Side-chain changes in an antibody Fv against ribonuclease P and MRP subunit p25

The starting design was an antibody Fv that sat across a helix of its target, ribonuclease P and MRP subunit p25 from a jawed vertebrate. All structures and binding outcomes here were computed, and none was measured.

Target: MENFRKVKTSEEESPLPFSGLPPNVVEMKVKEGSKIRNLMGFAMGRMALGETRQIVFSGCGRAVTKTITCVEIMKRKLGGLHQLTKVRYKTLKEVWEDKDPRQEGHVEHLTVHKNVPSICILLSKDPLDPNQMGYQPPEPPETLRTLRRSRRTWGPRWAMDMDNVFLLTHTVLRNLKP

Starting design: VH: QVQLVQSGAEVKKPGSSVKVSCKASGGSLSLAIISWVRQAPGQGLEWMGWIDLLDRDTNYAQKFQGRVIITADESSNTAYMELNSLKSEDTAVYYCAKDPDANWRTLNDDDVLYFPIWGQGTMVTVSS VL: DIVLTQTPLSLPVSLGDQASISCRSSQSVVDSDGNTNLHWYLQKPGQSPKLLIYKASDRFSGVPDRFSGSGSGTDFTLKISRVEAEDLGVYFCSQVDDSKKITFGAGTKLELK

Modelled complex:
Amino acid sequence: MENFRKVKTSEEESPLPFSGLPPNVVEMKVKEGSKIRNLMGFAMGRMALGETRQIVFSGCGRAVTKTITCVEIMKRKLGGLHQLTKVRYKTLKEVWEDKDPRQEGHVEHLTVHKNVPSICILLSKDPLDPNQMGYQPPEPPETLRTLRRSRRTWGPRWAMDMDNVFLLTHTVLRNLKP
Amino acid sequence: QVQLVQSGAEVKKPGSSVKVSCKASGGSLSLAIISWVRQAPGQGLEWMGWIDLLDRDTNYAQKFQGRVIITADESSNTAYMELNSLKSEDTAVYYCAKDPDANWRTLNDDDVLYFPIWGQGTMVTVSS
Amino acid sequence: DIVLTQTPLSLPVSLGDQASISCRSSQSVVDSDGNTNLHWYLQKPGQSPKLLIYKASDRFSGVPDRFSGSGSGTDFTLKISRVEAEDLGVYFCSQVDDSKKITFGAGTKLELK
Repeated sequence: MENFRKVKTSEEESPLPFSGLPPNVVEMKVKEGSKIRNLMGFAMGRMALGETRQIVFSGCGRAVTKTITCVEIMKRKLGGLHQLTKVRYKTLKEVWEDKDPRQEGHVEHLTVHKNVPSICILLSKDPLDPNQMGYQPPEPPETLRTLRRSRRTWGPRWAMDMDNVFLLTHTVLRNLKP
Repeated sequence: QVQLVQSGAEVKKPGSSVKVSCKASGGSLSLAIISWVRQAPGQGLEWMGWIDLLDRDTNYAQKFQGRVIITADESSNTAYMELNSLKSEDTAVYYCAKDPDANWRTLNDDDVLYFPIWGQGTMVTVSS
Repeated sequence: DIVLTQTPLSLPVSLGDQASISCRSSQSVVDSDGNTNLHWYLQKPGQSPKLLIYKASDRFSGVPDRFSGSGSGTDFTLKISRVEAEDLGVYFCSQVDDSKKITFGAGTKLELK
């Protein structure tokens, strides 16, 4: 790959792993280059509408950490949100192009398939099934109190259900500044 | 629609500190960037720094690093700028300015920072 | 630090004239996302600055269409097609770098002859 550069990345489409979603649920597809401010402004603005009860954040590969960060910011700003997290692997298709073509007019392409971690996080104003794996109950909004890292204790259900996401979530929370 | 109202004029002695407030009405500061800009009498505009209320990150002009502290209180919808170790050349009008509100109707991808909303300014005079 | 050089520093005009104000940056003001981070403000006497143009050419809401911005890279121009009395004051260009640090030009005073 040292003589190639990546020119395209695509991911397979798949349905959201949550039941009972409204057909027009807002899905925030977080990418590596996404701007957190723009995502939060859009997401919080949509959730300010009374009829908007739920929102989904999704991201894969290098975007997983940013996806978790967006969700944690949103929970702190709004408060009262129930969370359901699902983790899976997705196949990415990467197309690479020869940096220095050996023959003029001929550009060689290389296609690489790789499996990456993927996360989908449902945030809901309405209660969710607390017995589902990946459920987290609401916490108070940051705007009413100072940041409460100590309130994010390792719940048995949450910690046990999400080994890889648990490690990523823990890392993001330790690095999230007040 | 959003308005920024700053605290009143202040007269300070050299070596002291000043803390100017900037209260927003007609909108929330919870995702705002609040910038502080000063203007000495007869001079141009000089950026001092900003606070990003998304994560409370701050960014200071090198000239003010170590002397300026920019903070905010979301519960009172107010930003603050504190300037320490005042000198006579710190005599200026101090403005707060706010970035545009997010577009909740469509997700935009640009990350361009500009300031459509300004406070009325606060005169700070440093004299013995 | 990016330096913005405005010319002229003073621009005497008669009402109805076309006015043209230049802002030159020491480095490109196009960020890593391809956005042009050059903006124009007007400060009328005794008032706070007001945004006129953002992203080099986009008029802010409520700004008359006699104001136009143009340019690319390092050379930018603000034009007023027909100067009115309410346009008098000091015009500042402003840039925001990739670290989101901000600088202003020294200003151009638009004043009556």

Binder residues carry H: (heavy chain) or L: (light chain) and are numbered sequentially along each chain. Residues without a prefix belong to the target.

The heavy chain made most of the interface. H:Asp52 formed a salt bridge with Arg37, which was surrounded by H:Leu31, H:Ile33 and H:Leu54. The two leucines also covered Met40, while CDR-H3 lay along Asn38, Leu39, Gly41 and Phe42. Lys77 paired with H:Glu74 and hydrogen-bonded to the backbone of H:Ser30 and H:Leu53, and Lys35 paired with L:Asp33. Each mutant was built on and compared with the best design so far, called the reference.

Mutant 1. Phenylalanine was put in place of H:Arg105, a CDR-H3 residue that only grazed Phe42. With phenylalanine there, predicted binding was weaker than for the reference, and the change was dropped. The mutant could not be placed reliably on the target. The arginine's slim contact did not explain the loss, though a long polar side chain may have suited this loop position.

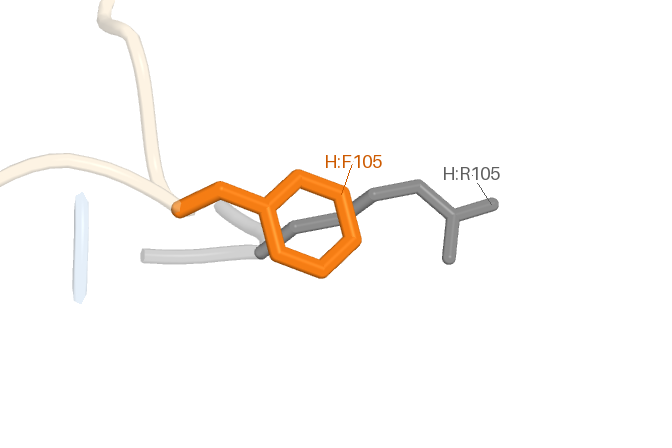
Phenylalanine (orange) in place of H:Arg105 (gray), with no target residue, blue in these close-ups, near enough to be drawn. In every panel, a dashed line is a polar contact in that particular model; the text counts only contacts that most of the models share.

Mutant 2. Tryptophan went in place of L:Asp33, the CDR-L1 residue salt-bridged to Lys35. Against the reference, this was predicted to give a poorer binder, so the aspartate stayed. No dependable pose emerged. A bulky neutral ring cannot supply a countercharge for the lysine, which probably accounted for the result.

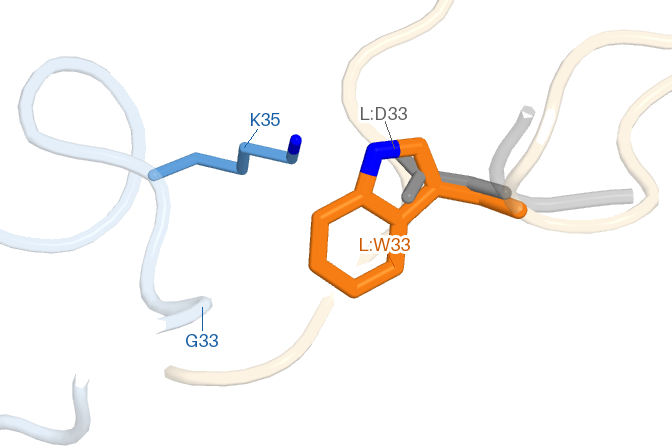
Tryptophan in place of L:Asp33, overlaid on the earlier pose, with target Gly33 and Lys35.

Mutant 3. Tyrosine was tried in place of H:Asp55 in CDR-H2, which had only brushed Lys177. The calculations indicated that tyrosine favored complex formation, and the mutant became the reference. The pose shifted, leaving the ring in light contact with Ile36, Arg37 and Ile73. H:Ile51 met Leu147 and H:Thr106 gained a backbone hydrogen bond to Asn38, while H:Ala102, H:Trp104 and H:Asn108 lost contacts. An aromatic ring plausibly suited the two isoleucines better than a carboxylate, although the repositioning may have mattered as much.

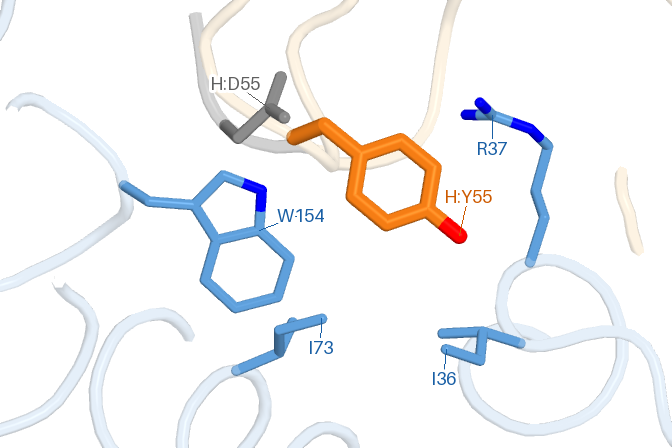
Tyrosine in place of H:Asp55, with the earlier binder overlaid on the new pose, beside target Ile36, Arg37, Ile73 and Trp154.

Mutant 4. Arginine was put in place of H:Leu31 in CDR-H1. The leucine had rested against Met40 and Met44, with a backbone hydrogen bond to Arg37. This mutant would be expected to bind far more weakly than the reference, and it was discarded. Its position on the target was uncertain. The change brought a positive charge onto a hydrophobic patch beside Arg37, so desolvation and repulsion were both likely costs.

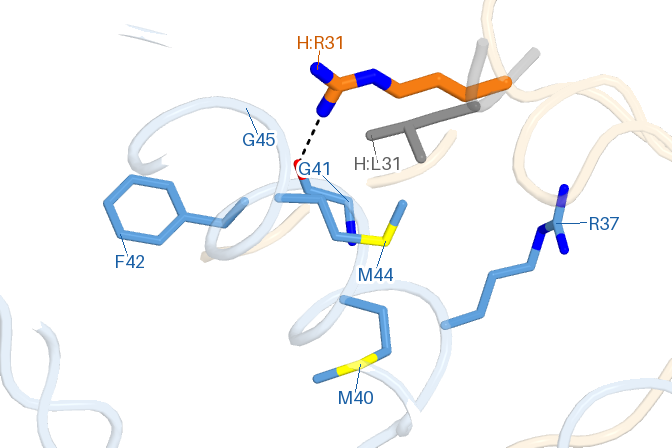
Arginine in place of H:Leu31, with target Arg37, Met40, Gly41, Phe42, Met44 and Gly45.

Mutant 5. Three changes came together: threonine in place of H:Ile33, leucine in place of H:Arg56 and serine in place of L:Asp33. H:Ile33 had lain against Arg37, and L:Asp33 had paired with Lys35. H:Arg56 had bridged to Glu142 and touched Leu147 and the like-charged Arg76. Predicted affinity decreased, and none of the changes was kept. In a shifted pose, the threonine only skimmed Arg37, the leucine hardly reached Glu142, and the serine had no lasting contact. Losing two salt bridges and some packing could explain the decline, but no single change could be blamed.

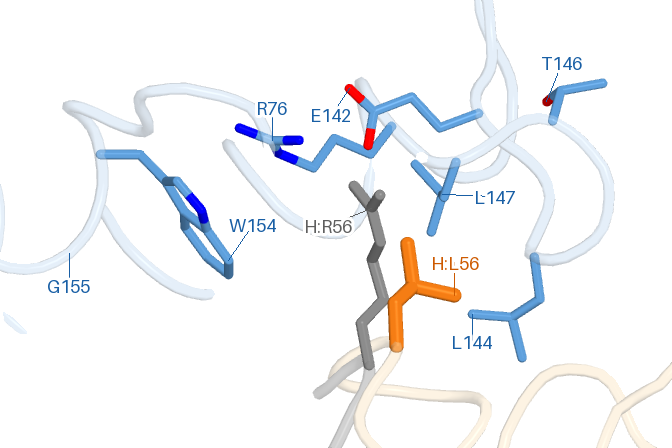
Leucine in place of H:Arg56, with target Arg76, Glu142, Leu144, Leu147 and Trp154 among the residues drawn.

Mutant 6. Glutamate went in place of L:Asp33, the partner of Lys35. The modelled association seemed to improve, and this mutant became the reference. The salt bridge persisted as the pose shifted and H:Ile51 left Leu147. Taken with the tryptophan and serine mutants, this suggested that the position needed a negative charge, and that an extra methylene let the pair form more comfortably.

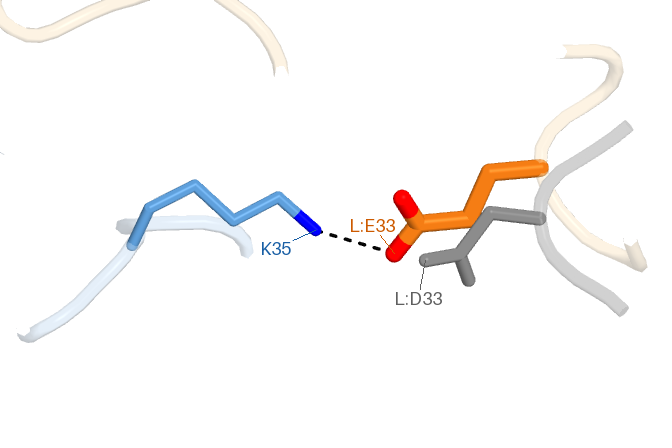
Glutamate in place of L:Asp33, with target Lys35.

Mutant 7. Glycine was tried in place of H:Thr106, whose backbone hydrogen-bonded to Asn38. With glycine there, predicted binding was about the same as for the reference, which was retained. The hydrogen bond survived, and H:Ala102 settled against Arg37. Because the bond came from the main chain, the threonine side chain was apparently dispensable.

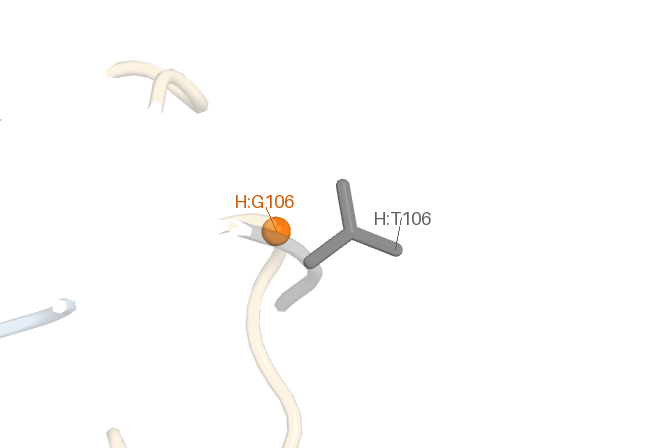
Glycine in place of H:Thr106, with no target residue close enough to show.

Mutant 8. Serine was put in place of H:Asn103, a CDR-H3 residue with no persistent target contact. This was predicted to leave binding essentially unchanged, and the reference stood. The serine also stayed clear of the target. H:Arg105 moved from Asn38 to Arg37, and H:Leu107 gained a backbone hydrogen bond to Asn38. Exchanging small polar residues away from the contact surface presumably cost little.

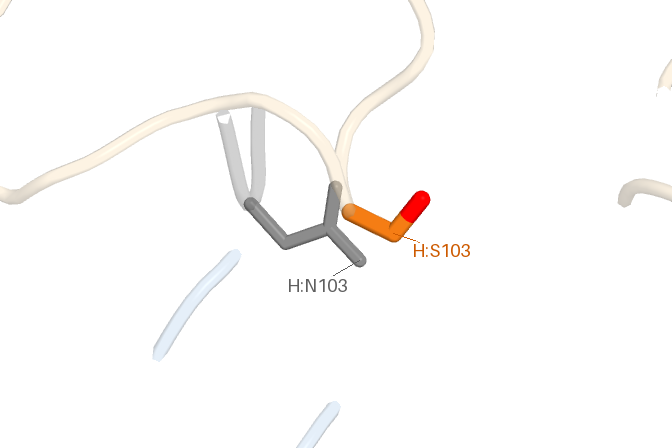
Serine in place of H:Asn103, with no target residue within drawing range.

Mutant 9. Proline went in place of H:Ala102, which lightly touched Arg37 and Gly41. The calculations indicated that proline disfavored complex formation, and it was set aside. The ring sat more fully against both residues and H:Tyr55 closed on Ile73, but the contacts with Asn38 were rearranged. H:Arg105 and H:Asp109 lost theirs, while H:Asn103 and H:Leu107 gained new ones. In this sequence context, a stiffer loop may have cost more than the added packing returned.

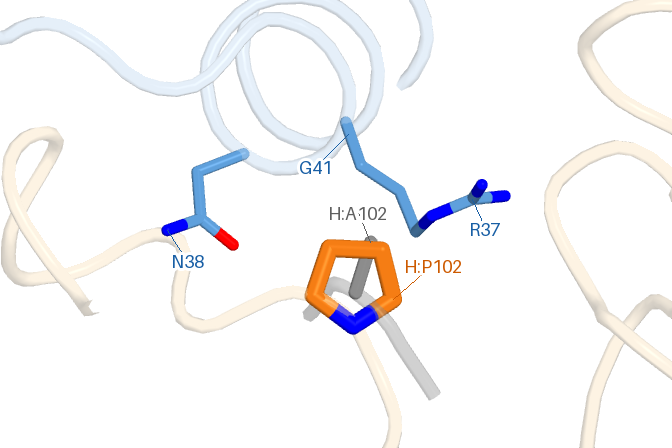
Proline in place of H:Ala102, with target Arg37, Asn38 and Gly41.

Mutant 10. Glycine was tried in place of H:Asp52, the CDR-H2 partner of Arg37. Much weaker binding than the reference's would be expected of this mutant, and the aspartate was kept. Glycine made no stable contact, and the pose moved. Arg37 left H:Ile33 and engaged H:Asp99 and the backbone of H:Pro100, while H:Arg105 and H:Thr106 lost Asn38. The substitute salt bridge did not compensate, suggesting that the location of the acid mattered as well as its charge.

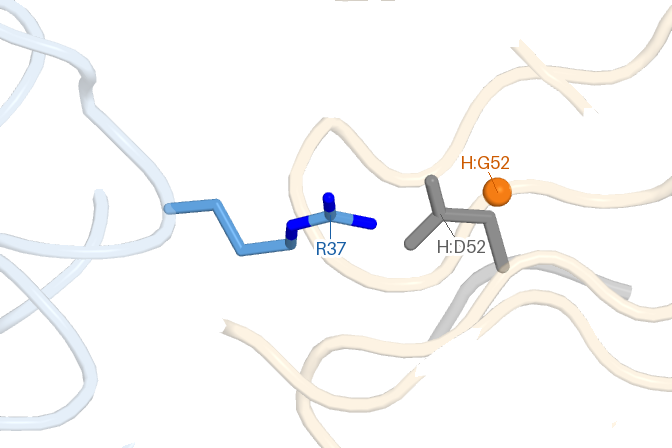
Glycine in place of H:Asp52, with target Arg37.

Mutant 11. CDR-H2 received tryptophan in place of H:Asp52, tyrosine in place of H:Leu54 and histidine in place of H:Arg56. The aspartate had paired with Arg37, and the leucine had fitted among Arg37, Met40 and Ile73. The arginine had bridged to Glu142 and leaned on Trp158. Predicted affinity fell sharply, and all three changes were discarded. No trustworthy complex was obtained. Loss of the acid at H:52 was a likely contributor, given mutant 10, but crowding by the rings could not be separated from it.

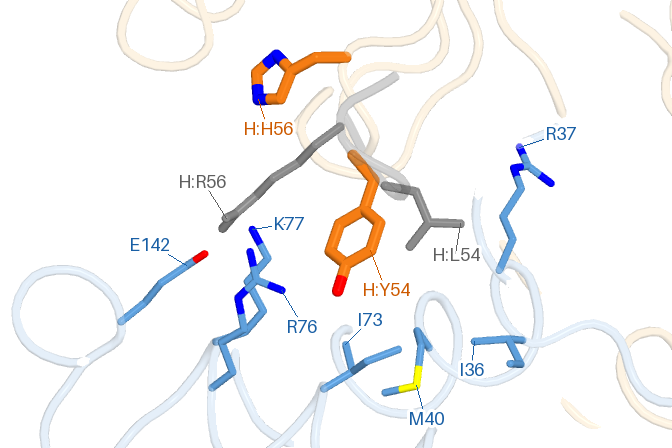
Tyrosine in place of H:Leu54 and histidine in place of H:Arg56, with target Ile36, Arg37, Met40, Ile73, Arg76, Lys77 and Glu142.

Mutant 12. This mutant combined glycine in place of H:Arg56, proline in place of H:Ala102 and serine in place of H:Asn103. The arginine had contacted Glu142 and Trp158, the alanine had grazed Arg37 and Gly41, and the asparagine had no regular partner. The modelled association seemed to improve, and the mutant became the reference. The glycine lay lightly by Pro156 and Arg157, the proline pressed against Arg37 and Gly41, and the serine remained free. H:Tyr55 gained firmer contact with Ile73. Separately, proline had been predicted to hurt and serine to be neutral. Removing the arginine may have let CDR-H2 settle, but glycine was never tried alone, so the gain belonged to the combination.

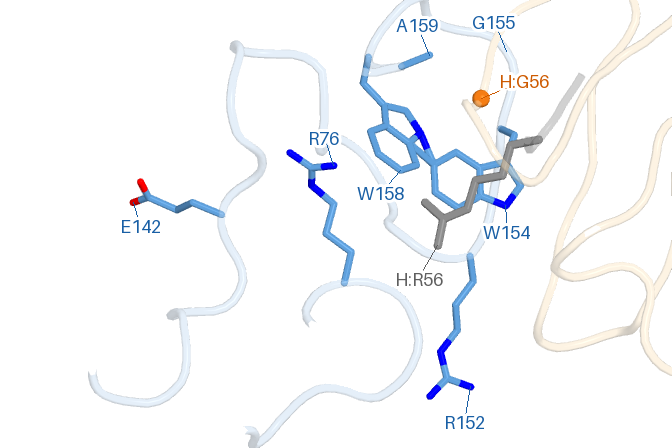
Glycine in place of H:Arg56, with target Arg76, Glu142, Arg152, Trp154, Gly155, Trp158 and Ala159.

Mutant 13. Phenylalanine went in place of H:Leu31, which covered Met40 and Met44 and hydrogen-bonded to Arg37 through its backbone. With phenylalanine there, predicted binding was weaker than for the reference, so leucine stayed. The ring kept all those contacts and also reached Lys77. The contacts therefore did not explain the loss, though a rigid ring may have fitted the methionines less well than leucine.

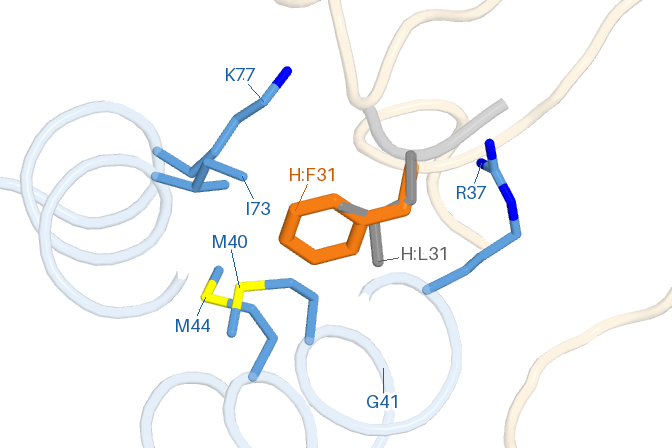
Phenylalanine in place of H:Leu31, with target Arg37, Met40, Gly41, Met44, Ile73 and Lys77.

Mutant 14. Asparagine was put in place of H:Arg105, which now lay against Asn38. This was predicted to give a far poorer binder than the reference, and it was dropped. The asparagine held no target contact and the pose shifted. H:Ser103 gained a backbone hydrogen bond to Asn38, but H:Thr106 lost its own, and H:Leu107 left Met28 and Leu39. Together with mutant 1, this suggested that the arginine helped position CDR-H3.

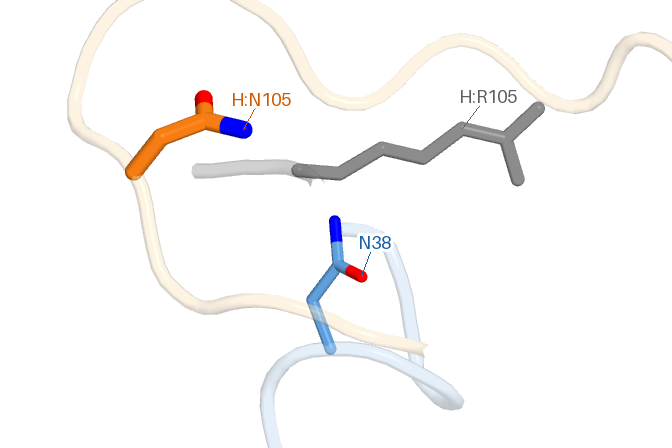
Asparagine in place of H:Arg105, with the earlier binder overlaid on the new pose, beside target Asn38.

Mutant 12 was the best design overall, with a confidently modelled interface and far better predicted binding than the start. It carried H:Tyr55, H:Gly56, H:Pro102, H:Ser103 and L:Glu33.

Final design: VH: QVQLVQSGAEVKKPGSSVKVSCKASGGSLSLAIISWVRQAPGQGLEWMGWIDLLYGDTNYAQKFQGRVIITADESSNTAYMELNSLKSEDTAVYYCAKDPDPSWRTLNDDDVLYFPIWGQGTMVTVSS VL: DIVLTQTPLSLPVSLGDQASISCRSSQSVVDSEGNTNLHWYLQKPGQSPKLLIYKASDRFSGVPDRFSGSGSGTDFTLKISRVEAEDLGVYFCSQVDDSKKITFGAGTKLELK

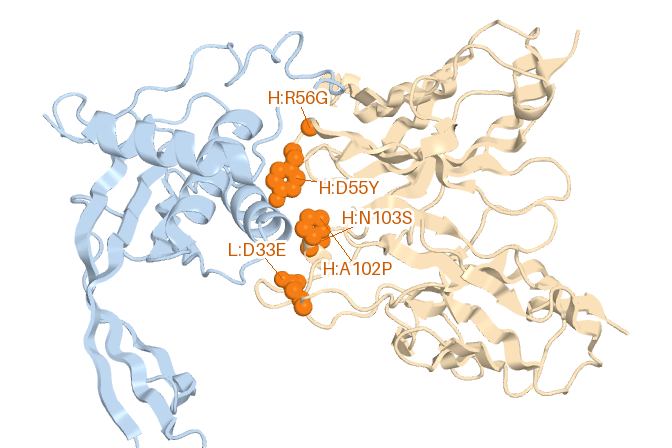
The final complex, with the target in pale blue, the binder in pale orange and side chains that differ from the start as orange spheres.

The predictions favored acids facing the target's basic residues, with aspartate at H:52 for Arg37 and glutamate at L:33 for Lys35. H:Glu74 also paired with Lys77, though it was never varied. The hydrophobic surface of Met40, Met44 and Ile73 was best served by leucines at H:31 and H:54 and tyrosine at H:55. In CDR-H3, the favored arrangement had arginine at H:105, backbone hydrogen bonds to Asn38, and H:Leu107 against Met28, Leu39 and Phe42. H:103 and H:106 tolerated smaller residues, while proline at H:102 was favored only alongside H:Gly56 and H:Ser103. The predictions argued against removing the acid at H:52 or L:33, putting a positive charge or an aromatic ring at H:31, and exchanging H:Arg105 for phenylalanine or asparagine.